A binder for this site on the HTH LytTR-type domain-containing protein from Staphylococcus has to satisfy a chemically mixed surface. Its strands display aromatic rings among acidic and basic side chains, while the adjoining loops are largely polar, so covering the rings means also accommodating groups that would otherwise bond to water.

The target sequence is: MKVNCYFNQDEEDERVEIYAKDASQKIKEIIACAEQDETLTTLTGKNQYQRVFQVPIEEVLQIKAENKKLYAWTSTQCLHISKPLYELEEILPHYFIRISKSEILNIRNIKYLSVGANGMIHITLTHGEATYSSRRYLKKLKARLKL

The starting design, a 71-residue minibinder, is: QSEPLRIIARKTKKLLKKMKAGKATEPEQKKAKFYKRHLAAQGIEAGTPEAKEVARLEKEIEEVLEKAKQQ

This is the structural model for those sequences.
Amino acid sequence: MKVNCYFNQDEEDERVEIYAKDASQKIKEIIACAEQDETLTTLTGKNQYQRVFQVPIEEVLQIKAENKKLYAWTSTQCLHISKPLYELEEILPHYFIRISKSEILNIRNIKYLSVGANGMIHITLTHGEATYSSRRYLKKLKARLKL
Amino acid sequence: QSEPLRIIARKTKKLLKKMKAGKATEPEQKKAKFYKRHLAAQGIEAGTPEAKEVARLEKEIEEVLEKAKQQ
């Protein structure tokens, strides 16, 4: 399949043009992807009683691995998330950023930053938790926060 | 399999030990308030061992936060 990509900073409307004899399964998958709503509004998780909750994504403060499982923290809930971090990184809104192999952070929840030992950035969250960006993720975090 | 309540309780106990051992810092006080809200939000059935543990931890949080206000 031949793919041509054209990028223009003045383009107001994104479009995908498909030229094919028929809609093959691959073409149908491309169409479905182009027609998806790309903005997630809720995240689904389970509490300790296996009750399912859909929480507004903007209410999620952080997503962190504990004992090889992922938990999303809001101001009142800690919910088990079945999706892996790499998948979450791809689907979450841009105000979420991966800061380590085990953690994605809502940047709106950052209270302040400080430079730690060996050049890592220590991050204090609005609810008092502290974490750090590992060296691998530091460049992306600095760029996102305009440091 | 770890459960959210077990995680919150473990973090609360660790924080309480640290706050009782010295002068409670402002981030520790904020974290204690955060954990107290999470404990209160668990919706645990009254009269269970889990409800007693949650009530005990909430009371201990209140005590350390009150002590910190007097320092």

All structures and binding effects described here are computed, and none is measured. The binder initially sets I7, I8 and K11 of its first helix and F34 and H38 of its second against the target's W73. Each step alters the current lead, beginning with this design.

The first step, P to W's smaller aromatic relative Y at position 4, is predicted to be deleterious. Near the start of the first helix, proline rests against the target's N47, Q48, Y71 and C78. With tyrosine, no reliable binding mode emerges, possibly because a large, rigid ring fits poorly among these neighbors.

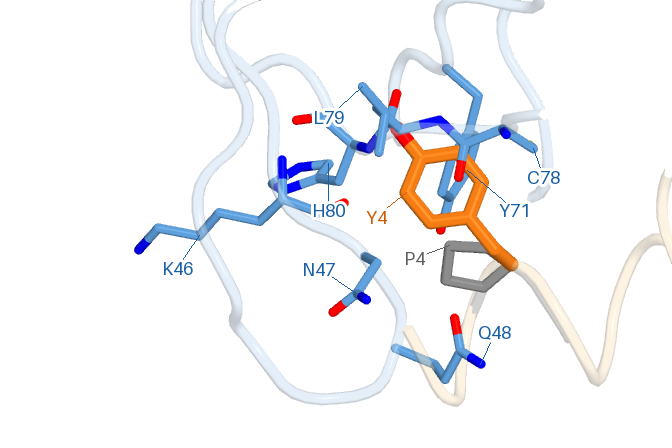
P to Y at position 4, overlaid on the earlier pose near target N47, Q48, Y71 and C78, with the old side chain gray, the new one orange and target residues blue. These views use one predicted model apiece and draw its polar contacts as dashes; the text counts only contacts that most of the models share.

Swapping P to A at position 4 is disfavored by the calculation, and the pose is again uncertain. A methyl group may be too small to replace proline's contacts, so excess bulk cannot explain both results. Proline stays.

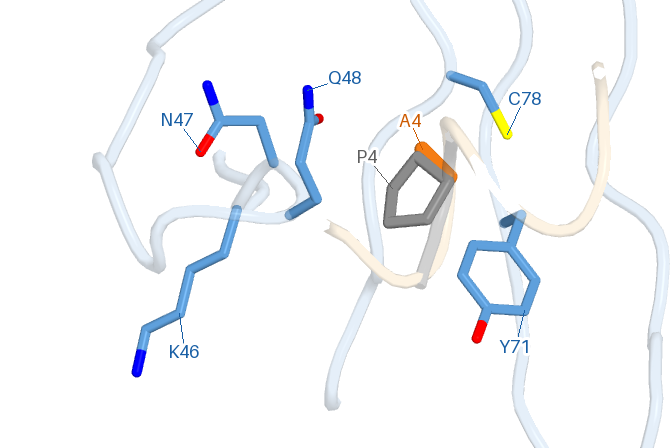
P to A at position 4, overlaid on the earlier pose near target N47, Q48, Y71 and C78.

K to M at position 11 is predicted to destabilize the complex. This lysine lies against the target's W73 and forms a salt bridge with E66. Methionine offers similar length without charge, which suggests that the ion pair matters, although the variant cannot be placed with confidence.

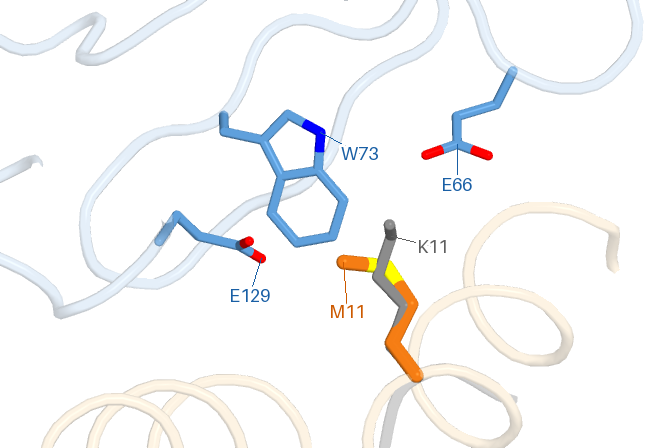
K to M at position 11, overlaid on the earlier pose near target E66, W73 and E129.

The next swap, H to Q at position 38, is predicted to be beneficial. From the second helix, histidine hydrogen-bonds to the target backbone at T74, S75 and T76. Glutamine retains contact with W73 and bonds to the backbone of T74, S75, Q77 and C78, while the binder's I44 meets target Y49. A flexible amide, both donor and acceptor, plausibly matches this loop better. The variant becomes the current lead.

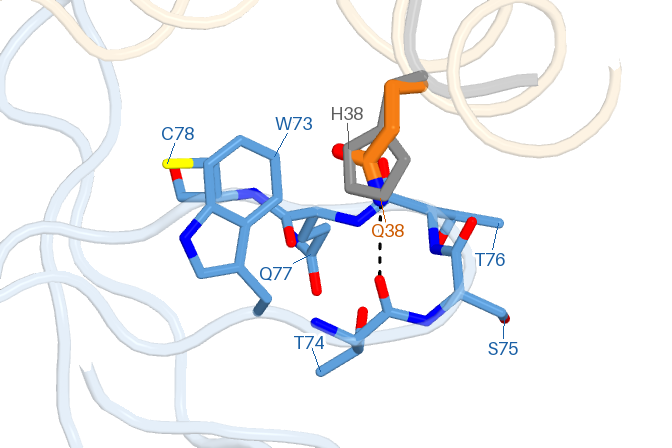
H to Q at position 38, beside target W73 through C78.

Changing Y to W at position 35 is predicted to be harmful. Tyrosine, in the second helix, hydrogen-bonds to the target's E129. The tryptophan variant has no dependable pose, and the broader indole may be hard to accommodate.

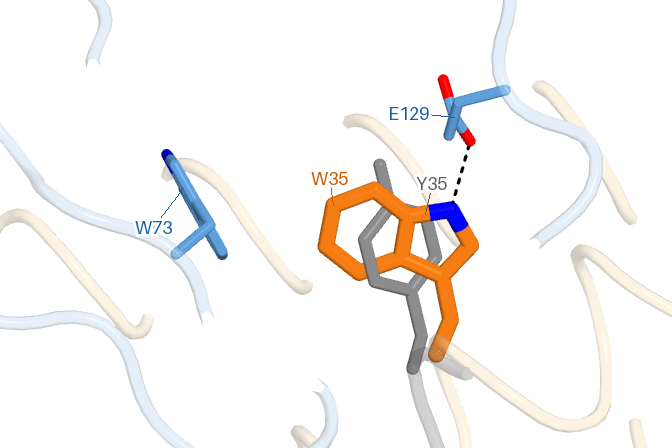
Y to W at position 35, with target W73 and E129.

The calculation strongly disfavors K to Y at position 31. Lysine makes a backbone-to-backbone hydrogen bond with the target's H127, touches G128 and pairs with E129. The tyrosine complex is too uncertain to interpret, but a ring could crowd this close approach of the main chains.

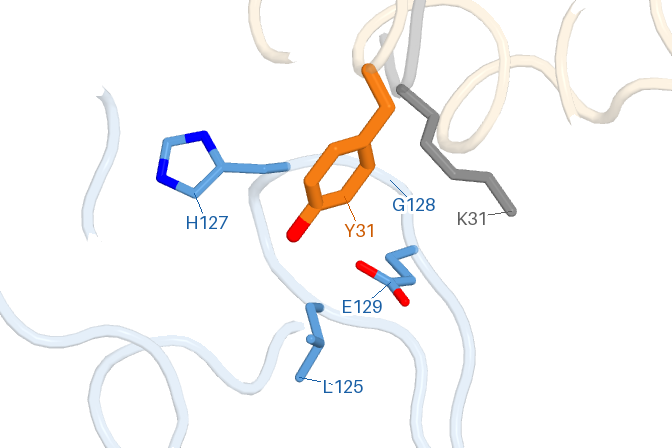
K to Y at position 31, with target H127, G128 and E129.

Q to W at position 38 is predicted to be deleterious. The indole still contacts the target's W73, T76 and Q77, but glutamine's backbone hydrogen bonds vanish. Binder K11 gains a salt bridge with target E129, while P4 and I7 lose some contacts. Hydrophobic bulk appears to be a poor substitute for polar bonding here, and glutamine is retained.

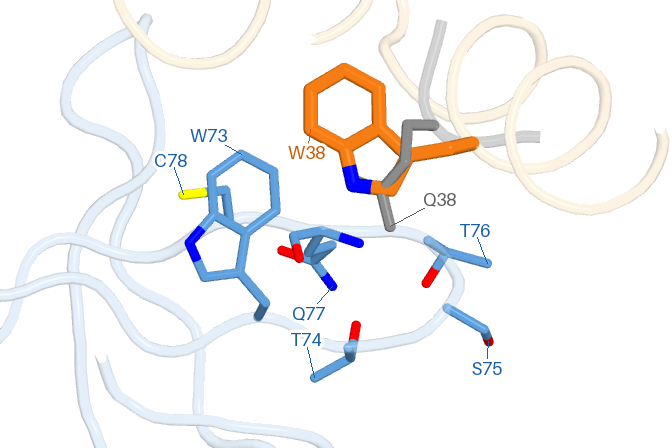
Q to W at position 38, beside target W73 through C78.

A swap of E to W at position 45 is predicted to destabilize the complex severely. This binder loop residue only grazes the target's Y49, and the variant yields no trustworthy pose. So slight a contact does not explain so large an effect.

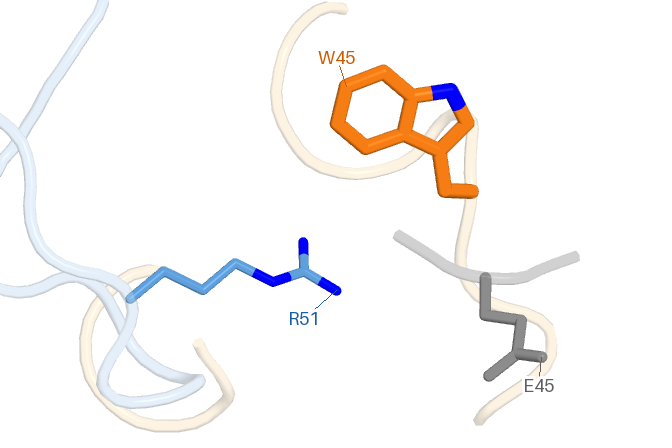
E to W at position 45, overlaid on the earlier pose near target R51.

Y in place of I, that is, I to Y at position 7, is strongly disfavored. Isoleucine nestles against the target's E66, Y71 and W73. No convincing arrangement is found for tyrosine, which may be too large for that space.

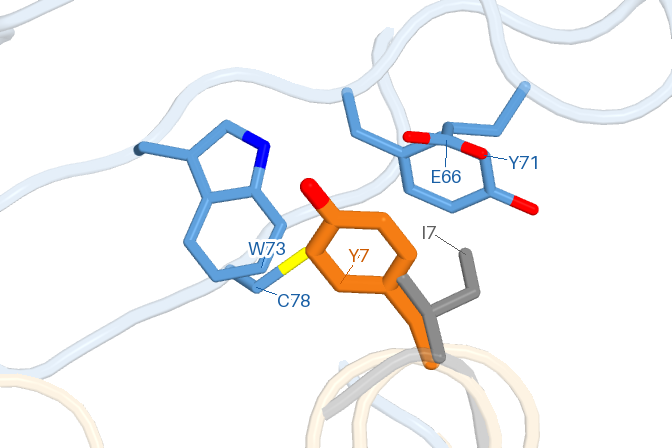
I to Y at position 7, overlaid on the earlier pose near target E66, Y71 and W73.

With L to E at position 5, the predicted effect is harmful. Both side chains reach from the first helix to the target's Q48. Elsewhere, binder E3 gains a hydrogen bond to target Y71 and E26 a salt bridge with K111, while Q38 and Q42 lose bonds to target C78 and Q48, respectively. These mixed changes offer no clear cause.

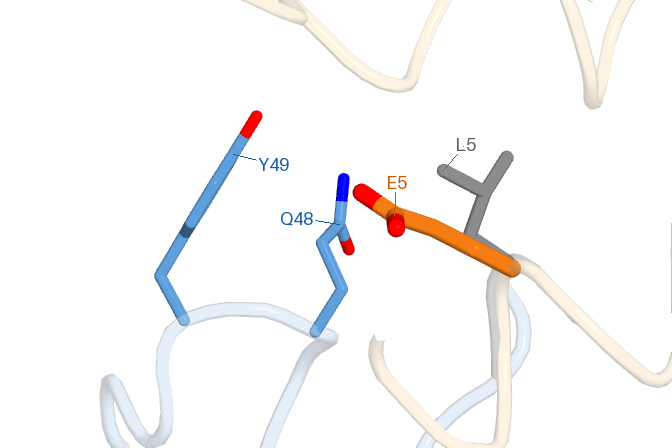
L to E at position 5, with target Q48 and Y49.

I to T at position 7 is predicted to be highly deleterious and leaves the pose unresolved. Threonine keeps the branching but is shorter and polar. Taken with tyrosine, this suggests that the target's Y71 and W73 need a nonpolar partner of about isoleucine's size.

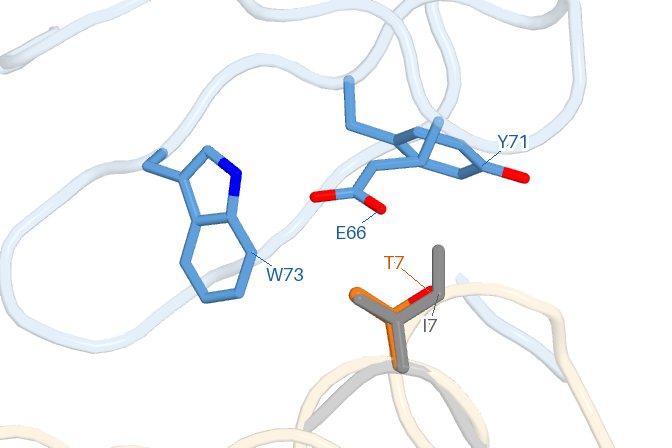
I to T at position 7, overlaid on the earlier pose near target E66, Y71 and W73.

The calculation heavily disfavors E to F at position 45. As with tryptophan, a glancing contact with target Y49 gives way to an uncertain complex. Both swaps replace a charge with an aromatic ring, but the contacts do not reveal why that matters.

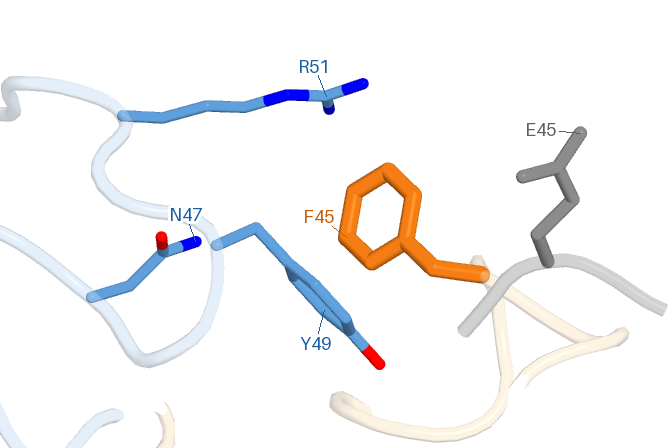
E to F at position 45, with target N47, Y49 and R51.

P to D at position 27 is predicted to stabilize the complex. Early in the second helix, proline merely brushes the target's G128. Aspartate forms a salt bridge with K111 and a hydrogen bond to Y112, which probably outweigh the loss of the bond from binder Q38 to target C78. The current lead now carries D27 and Q38.

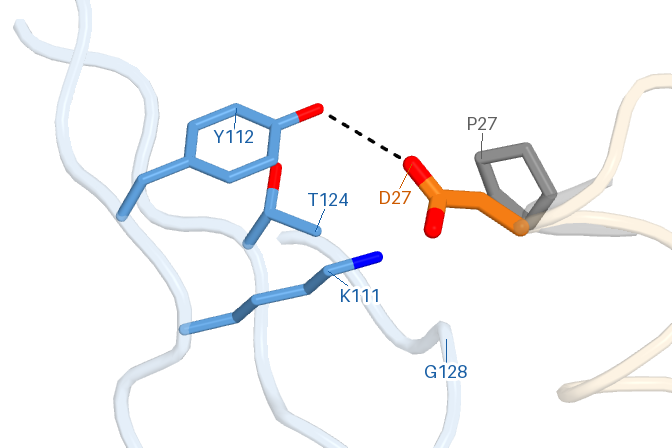
P to D at position 27, with target K111, Y112, T124 and G128.

Y to L at position 35 is predicted to be neutral. Leucine makes no lasting target contact, and binder F34 loses touch with target L61, but K11 gains a salt bridge with target E129. The tyrosine hydrogen bond thus seems replaceable, and its loss alone is unlikely to explain the tryptophan result. The current lead keeps tyrosine.

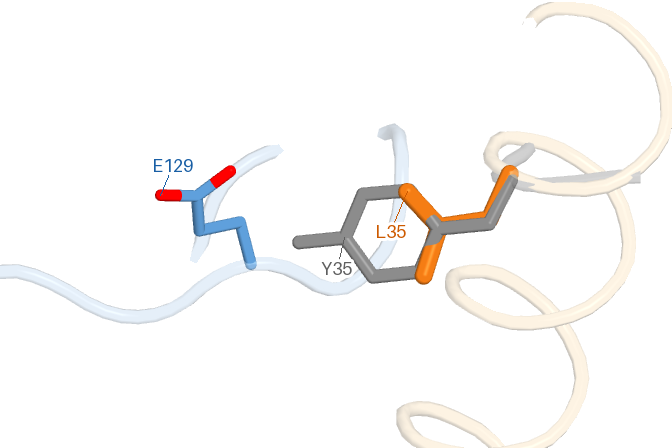
Y to L at position 35, with target E129.

The swap of P to Q at position 4 is favored by the calculation. Glutamine preserves contact with the target's Q48, Y71 and C78 and adds hydrogen bonds to the backbone of K46 and N47. Binder Q42 and G43 also gain backbone bonds to target Y49, although Q38 loses its bond to Q77. A slender, flexible amide may reach partners that alanine and tyrosine cannot. Q4 joins the current lead.

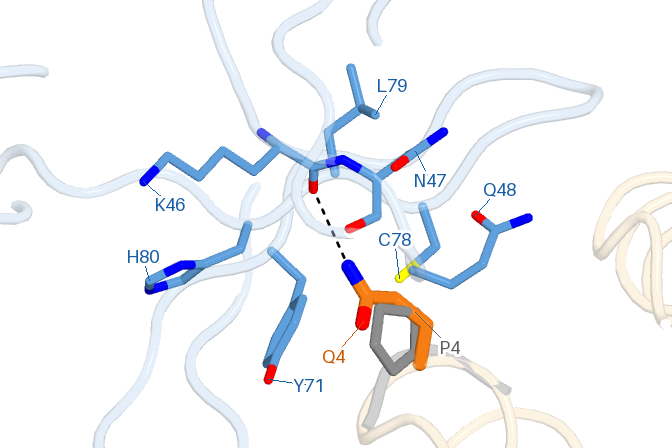
P to Q at position 4, with target K46, N47, Q48, Y71 and C78.

Two swaps made together, E to Q at position 28 and K to A at position 31, are predicted to be helpful, and both are kept. Neither residue at 28 steadily contacts the target. A31 retains the backbone bond to H127 and the contact with G128 but no longer reaches E129. Binder D27 now touches target T124, and Y35 rests against E129. A small residue may suit the approach that tyrosine seemed to crowd, but neither swap can be credited alone.

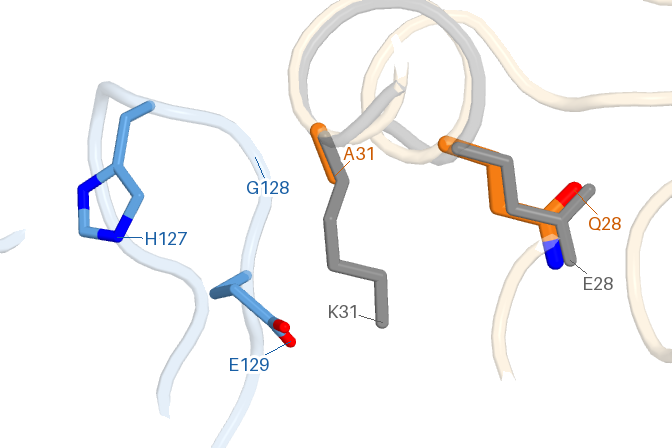
E to Q at position 28 and K to A at position 31, with target H127, G128 and E129.

The best design carries Q4, D27, Q28, A31 and Q38. It is predicted to be far better than the start, with a confidently modelled interface.

Its sequence is: QSEQLRIIARKTKKLLKKMKAGKATEDQQKAAKFYKRQLAAQGIEAGTPEAKEVARLEKEIEEVLEKAKQQ

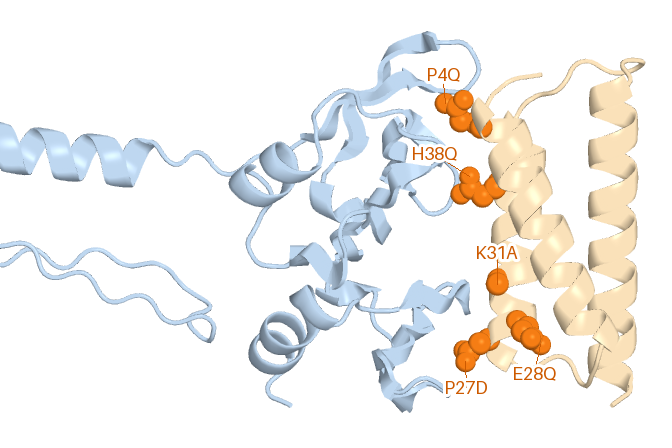
The final complex, with the target pale blue, the binder pale orange and side chains that differ from the start as orange spheres.

For this target, the predictions favor a nonpolar center bordered by well-matched polar groups. Binder I7 covers the target's Y71 and W73, supported at W73 by I8 and F34, which were not varied. Positive charges at binder positions 10 and 11 meet target E66, and an acid at 27 meets K111 and Y112. Glutamines at 4 and 38 engage the target backbone at K46 and N47 and at T74 and S75, respectively. Position 31 bonds through its main chain and accepts alanine, at least alongside Q28, while 35 tolerates tyrosine or leucine. The calculations argue against tyrosine at 4, 7 or 31, tryptophan at 35 or 38, and either aromatic tried at 45, as well as alanine at 4, glutamate at 5, threonine at 7 and methionine at 11.